Scientist: The target is a pyridoxamine 5'-phosphate oxidase N-terminal domain-containing protein: MKHDELLQFLRRYRLAVQASVTPDGAPQAAVVGFAVSDELEIVFDTVESTRKYGNLRADPRVALVVGWDDAITAQIEGVADFPTGSELEHIRACYFTAYPDGRDRLAWPGITHVRVRPAWIRYSDFTQDPPHIEELTL

The starting nanobody, numbered sequentially along its chain, is: EVKLVESGGGLVQPGGSLRLSCAASGFTSGILWSGWYRQTPGKQRDLVADIFSDGGTNYGDSVKGRFTISRDNTKNTVYLQMNSLKPEDTAVYYCAAIALDPRPKLYWGQGTQVTVSS

Structure prediction before any mutation:
Amino acid sequence: MKHDELLQFLRRYRLAVQASVTPDGAPQAAVVGFAVSDELEIVFDTVESTRKYGNLRADPRVALVVGWDDAITAQIEGVADFPTGSELEHIRACYFTAYPDGRDRLAWPGITHVRVRPAWIRYSDFTQDPPHIEELTL
Amino acid sequence: EVKLVESGGGLVQPGGSLRLSCAASGFTSGILWSGWYRQTPGKQRDLVADIFSDGGTNYGDSVKGRFTISRDNTKNTVYLQMNSLKPEDTAVYYCAAIALDPRPKLYWGQGTQVTVSS
């Protein structure tokens, strides 16, 4: 699968399920609103008081699922970080393209932006027989 | 066998410098991400600095401008240069890395103590 094709698929969606692990290894998942950059970096906002933030600060491994209707889905595994300075402004601009109301949330106490850098992606299209499955290592 | 081995910790006076090293061995795939964490008793591990395979770096607010993460590709070693050390920097410092095996997996070193005291 080409970078462009995957990017087009991801940009059809506004929501992802993200998963993180607690310090003792228990899985936790939550829905997040996300944007994706031209470099396939995924951005979402959250508040520093959430469990997902604490989990990702202690263990940067993150998984995402994008798309679950129409039998087409993307599974993403990668690492999360918390950019600052000019890099933060760059990912915020990306996020605000998908979520303009995210600018209002900048006033929220503890608001932060998380960037996910994918390392492994599986695209699965079960509308075909046999199913079309592609994996990408980044 | 995959290993991360830290070295370079020790006792230093406030205002001093240390350079931590993390030698990686046994990885069959490239390292996607390397990080330095620190931990004081009773607290969670804090990410101090990280470096991605493309050379991108990030730093925690309390160390920005004082610490520098770097990588020597020929030695498969990641460094943390720590300058202007403060007593608050006293902690066990852990090297971490993420590599494919065959999917992203997090590896930890055993830690090296840094103590900043008169």
């Amino acid at each position: 699968m080409k970078h462009d094709e995957l990017l087009q698929f991801l940009r059809r969606y506004r929501l992802a399920v993200q998963a993180s692990v607690t310090p003792d290894g228990a899985p936790q998942a939550a829905v997040v609103g996300f944007a994706v950059s031209d470099e396939l970096e995924i951005v979402f906002d959250t508040v520093e008081s959430t469990r997902k933030y604490g989990n990702l600060r202690a263990d940067p491994r993150v998984a995402l699922v994008v798309g679950w209707d129409d039998a087409i889905t993307a599974q993403i595994e990668g690492v999360a970080d918390f950019p600052t300075g000019s890099e933060l402004e760059h990912i915020r601009a990306c996020y605000f393209t998908a979520y303009p109301d995210g600018r209002d949330r900048l006033a929220w106490p503890g608001i932060t932006h998380v960037r996910v850098r994918p390392a492994w992606i599986r695209y699965s299209d079960f509308t075909q027989d046999p199913p079309h499955i592609e994996e990408l290592t980044l | 066998e995959v290993k991360l081995v830290e070295s370079g910790g020790g006792l230093v006076q406030p205002g001093g410098s240390l350079r931590l090293s993390c030698a990686a061995s046994g990885f069959t795939s490239g390292i996607l991400w390397s990080g330095w964490y620190r931990q004081t008793p009773g607290k969670q591990r804090d990410l101090v600095a990280d470096i991605f395979s493309d050379g991108g770096t990030n730093y925690g607010d309390s160390v920005k401008g004082r610490f520098t993460i770097s990588r020597d590709n020929t030695k498969n070693t990641v460094y943390l240069q720590m300058n202007s050390l403060k007593p608050e920097d006293t902690a066990v410092y852990y090297c971490a890395a993420i590599a494919l095996d065959p999917r992203p997996k997090l590896y930890w070193g055993q830690g090296t103590q840094v103590t900043v005291s008169s």

Colleague: All structures and outcomes here are computed predictions, not measurements.

Scientist: How does L100H, in the binder's CDR3, affect affinity?

Colleague: It has no discernible predicted effect. Leucine rests against target T137. Histidine keeps that contact, reaches target A119 and hydrogen-bonds to the backbone of L138, but the additions bring no advantage, so leucine stays.

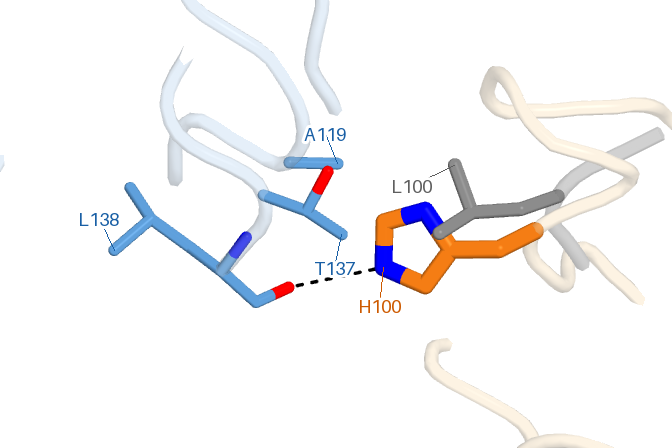
L100H beside target A119, T137 and L138, with the old side chain gray, the new one orange and target residues blue. Throughout, dashed lines are the polar contacts of just the one model drawn; the text goes by what most predictions agree on, which may be fewer bonds.

Scientist: What is the verdict on F52W/L106Y: tighter, looser or the same?

Colleague: Looser, by prediction. Binder F52, in CDR2, lies against target V79, D81 and R117, while binder L106, in CDR3, meets target R61. The bulkier pair yields no reliable pose, so contacts cannot tell us which substitution is responsible.

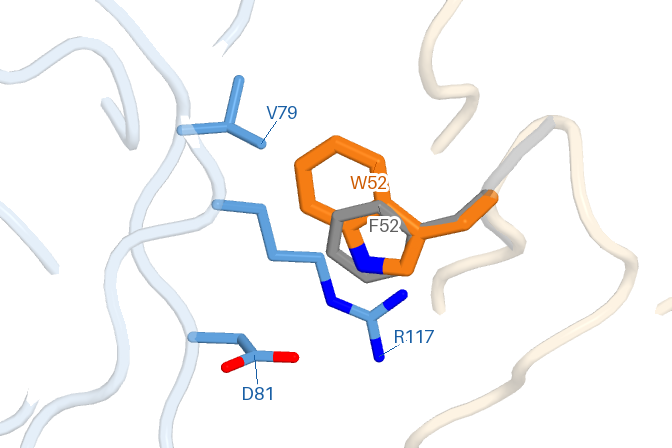
F52W laid onto the earlier design's pose, with target V79, D81 and R117.

Scientist: Is F52H worth pursuing?

Colleague: Yes, it is predicted to bind far better and becomes the best design so far. Histidine gives up target V79, stays against D81 and hydrogen-bonds to R117, while binder I98 gains contact with target P60. A smaller, polar ring may suit those charged neighbors in this pose.

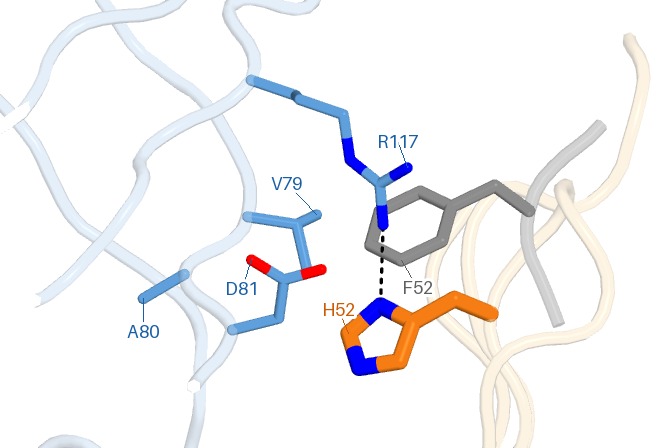
F52H with target V79, A80, D81 and R117.

Scientist: Suppose L106K is added. Does that make a poorer binder?

Colleague: Yes, a poorer one is expected. Lysine forms a salt bridge with target D59, but puts a positive charge beside target R61, where leucine offers neutral packing. Binder I98 also loses target P60. Repulsion may outweigh the new bridge, and leucine stays.

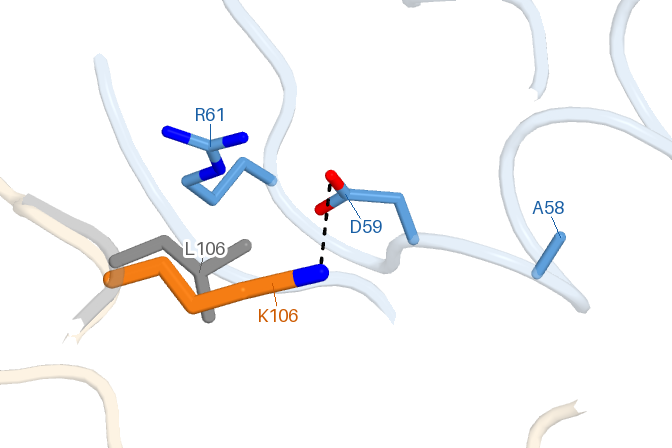
L106K with target A58, D59 and R61.

Scientist: What does R103K, in CDR3, do to affinity?

Colleague: Predicted affinity falls sharply. Arginine forms a salt bridge with target E77 and leans on W120. Lysine keeps the charge, yet this candidate cannot be placed with confidence, suggesting that charge alone is insufficient.

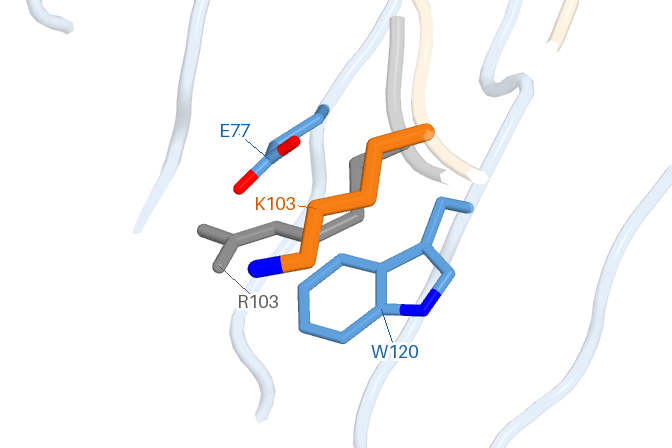
R103K with target E77 and W120.

Scientist: And R103L: tighter, looser or the same?

Colleague: Much looser in the prediction, again without a dependable pose. Leucine is hydrophobic but cannot pair with target E77. Arginine stays, and its advantage probably lies in a long side chain whose flat, charged tip suits both an acid and an aromatic ring.

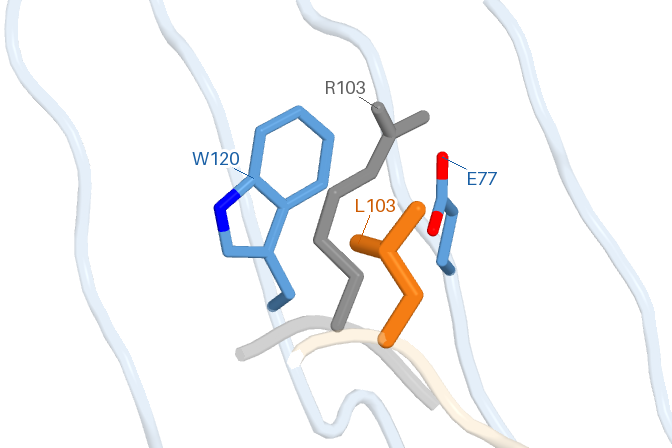
R103L with target E77 and W120.

Scientist: Is G56S/P104L worth taking further?

Colleague: Yes, modelled binding improves, making this the best design so far. In CDR2, serine hydrogen-bonds to target R117, where glycine has no steady contact. In CDR3, leucine keeps proline's contact with target E77, adds G78 and makes a backbone hydrogen bond to R61. Unlike proline, it has a backbone NH and more freedom to move.

The pose shifts too. Binder framework residue Y37 bonds to the backbone of target R57, and binder L47 meets target R57 and F82, while binder H52 leaves target D81. Neither substitution can take sole credit.

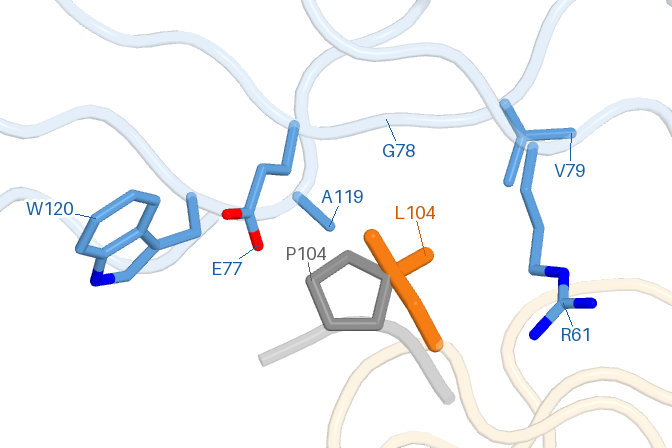
P104L with target R61, E77, G78, V79, A119 and W120.

Scientist: Suppose L104R comes next. Would binding suffer?

Colleague: No, it is predicted to be about as good, so leucine remains. Arginine keeps the backbone bond to target R61 and forms a salt bridge with E77, but binder R103 loses both target E77 and W120. One arginine seems to take over from the other without net benefit.

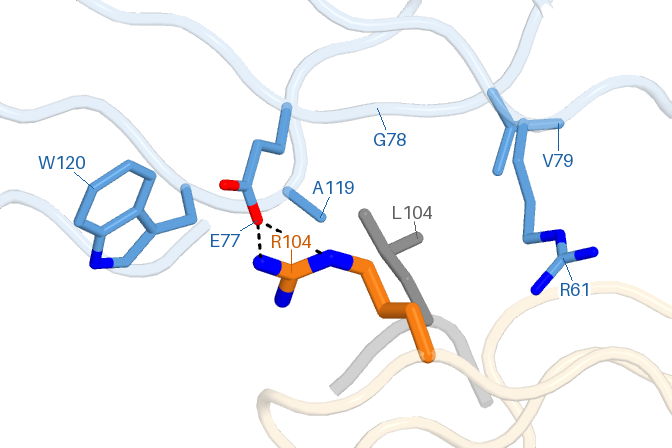
L104R with target R61, E77, G78, V79, A119 and W120.

Scientist: How does H52S/D54R affect affinity?

Colleague: Computed affinity decreases. Binder position 52 trades contact with target R117 for a hydrogen bond to D81. Reversing the charge at binder position 54, also in CDR2, replaces a salt bridge to target R117 with bridges to E41 and E87, close to the like-charged R115. The pose shifts, and framework contacts with target R57 and A58 disappear. Those losses may outweigh the gains, and the pair is dropped.

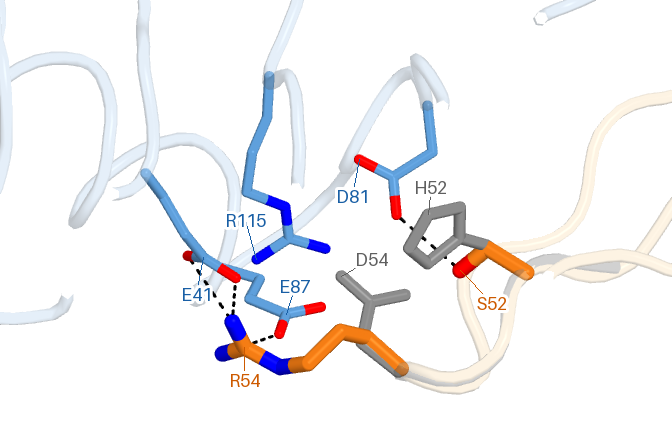
H52S/D54R, with the old binder laid onto the new pose, near target E41, D81, E87 and R115.

Scientist: Your verdict on S56I/N58R?

Colleague: Far looser, as modelled. Isoleucine cannot make serine's hydrogen bond to target R117 and only grazes the surface. Arginine lies against target D81 and F82 but lacks asparagine's hydrogen bond to D81. Binder W33 and Y37 lose contacts too. The short polar side chains, which stay, appear to fit better.

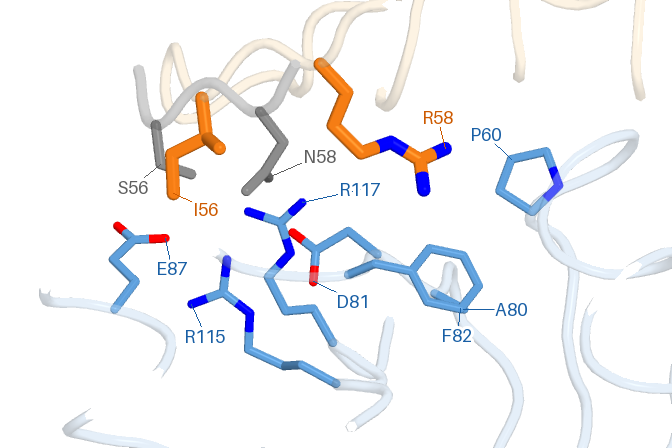
S56I/N58R with nearby target residues, including D81, F82, E87, R115 and R117.

Scientist: Is H52F worth pursuing at this point?

Colleague: Yes, predicted binding improves, and this becomes the best design so far. Histidine now rests only on target R117, whereas phenylalanine spans V79, D81 and R117. Binder D46 gains a salt bridge with target R57, and binder D50 no longer sits close to the like-charged target D81, though binder L32 and Y37 give up some contact.

This reverses the earlier preference. The pose that accompanies G56S/P104L plausibly changes which ring fits best.

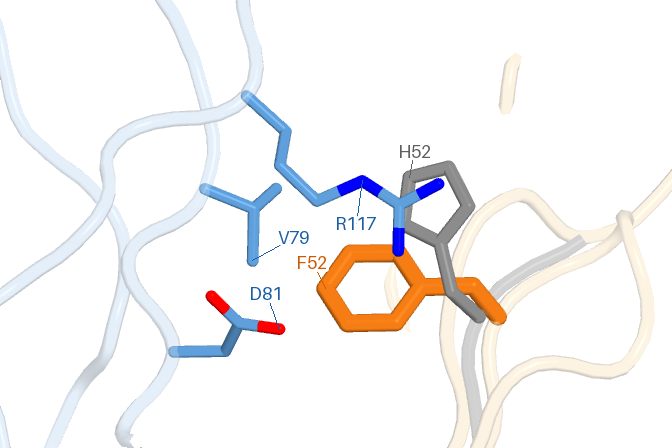
H52F with target V79, D81 and R117.

Scientist: With F52E/N58S, would the binder be poorer?

Colleague: Yes, much poorer by prediction. Glutamate forms a salt bridge with target R117, but sacrifices the ring's packing and brings negative charge beside D81. Serine, shorter than asparagine, loses the hydrogen bond to target D81. Binder R45 and D46 also lose their hold on target A58 and R57, respectively. Either substitution could be responsible, and neither is kept.

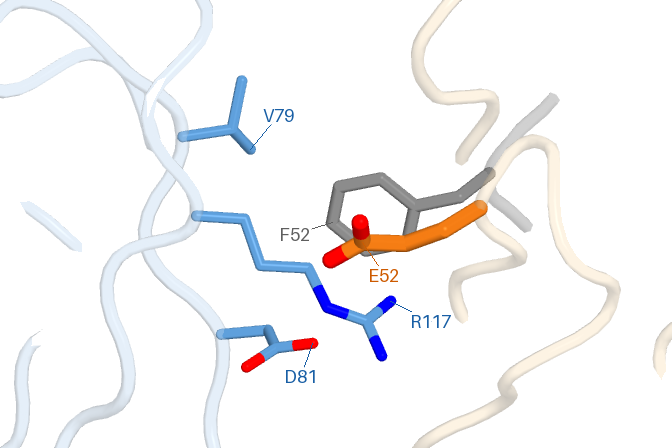
F52E with target V79, D81 and R117.

Scientist: What is the effect of F52Q/N58V?

Colleague: Expected affinity drops steeply. Glutamine touches only target R117, and valine merely brushes the region around D81 without a hydrogen bond. Binder D54 loses its bridge to target R117, and binder R45 leaves target A58. Both new residues are neutral, so lost packing and hydrogen bonding may be what this candidate shares with the previous one.

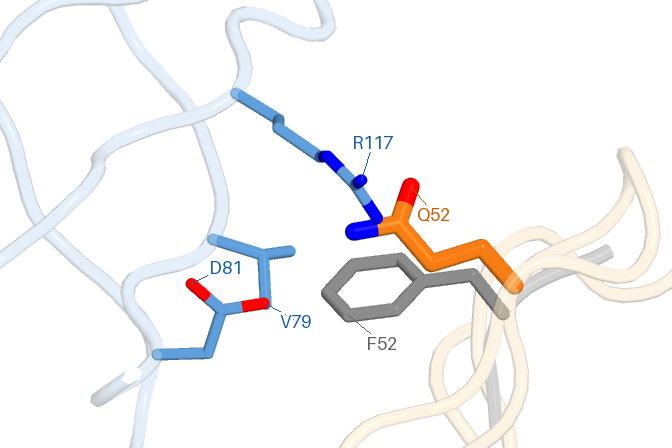
F52Q with target V79, D81 and R117.

Scientist: Is L104Y tighter, looser or the same?

Colleague: Much looser, the prediction says. Tyrosine keeps the backbone bond to target R61 and adds hydrogen bonds to the backbones of V62 and G78. However, it loses target A119, and binder R45 and L47 lose their bonds to target A58 and R57. Accommodating the large ring may disturb the framework's fit, so leucine stays.

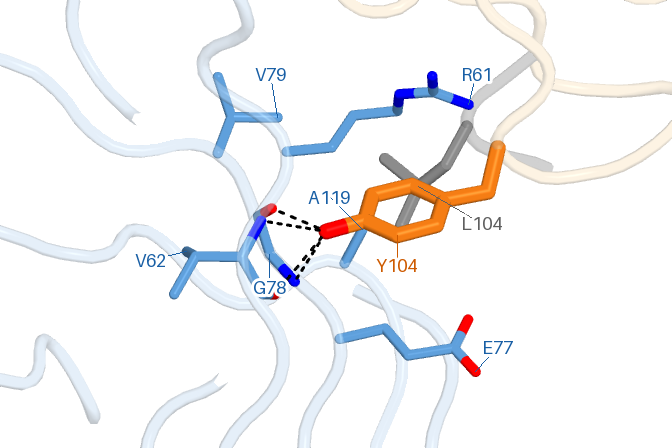
L104Y with target R61, V62, E77, G78, V79 and A119.

Scientist: Does S56E/N58Y merit pursuing?

Colleague: No, it is predicted to bind worse. Glutamate replaces serine's hydrogen bond with salt bridges to target R115 and R117, but sits near the acidic D81 and E87. Tyrosine exchanges asparagine's bond to target D81 for one to R57 and rests on F82. Binder R45 again loses target A58. On such a mixed-charge patch, repulsion may offset added attraction.

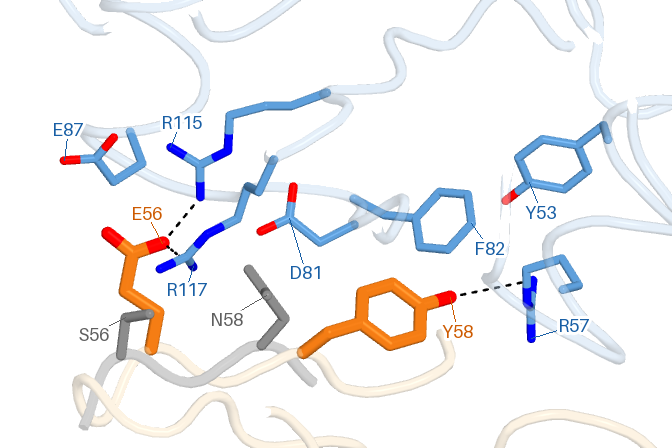
S56E/N58Y with target Y53, R57, D81, F82, E87, R115 and R117.

Scientist: Which design ranks best overall?

Colleague: The one carrying G56S/P104L, with the starting F52 restored. It is predicted to bind far better than the start: EVKLVESGGGLVQPGGSLRLSCAASGFTSGILWSGWYRQTPGKQRDLVADIFSDGSTNYGDSVKGRFTISRDNTKNTVYLQMNSLKPEDTAVYYCAAIALDPRLKLYWGQGTQVTVSS

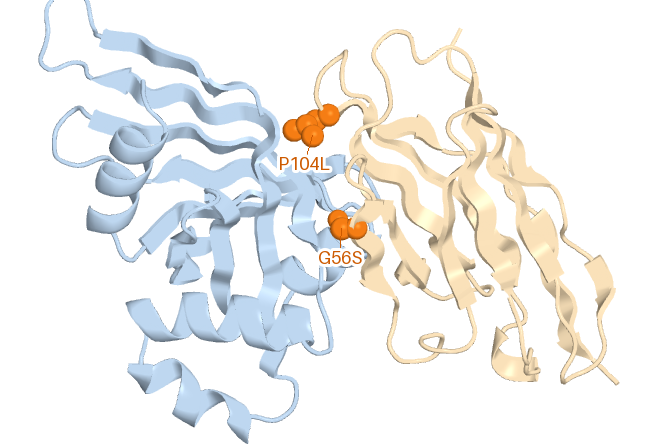
The final complex, with the target pale blue, the binder pale orange and side chains that differ from the start as orange spheres.

Scientist: What does this target want from a binder?

Colleague: In CDR3, the predictions favor arginine at 103 against target E77 and W120, leucine at 104 with a backbone bond to target R61, and neutral leucine at 106 beside that same arginine. Binder position 104 also tolerates arginine, and 100 tolerates histidine.

Around CDR2, they favor phenylalanine at 52 across target V79, D81 and R117, although that preference depends on the rest of the design. Short polar residues complete the patch, with binder D54 and S56 engaging target R117 and binder N58 engaging target D81. The evidence for these comes only from paired substitutions.

The predictions disfavor replacing binder R103, putting tyrosine at 104, and adding charges beside like charges. They also favor preserving the binder's framework contacts, from Y37 and Q44 through L47, around target R57 and A58, since new local bonds often accompany weaker predicted binding when those contacts are lost.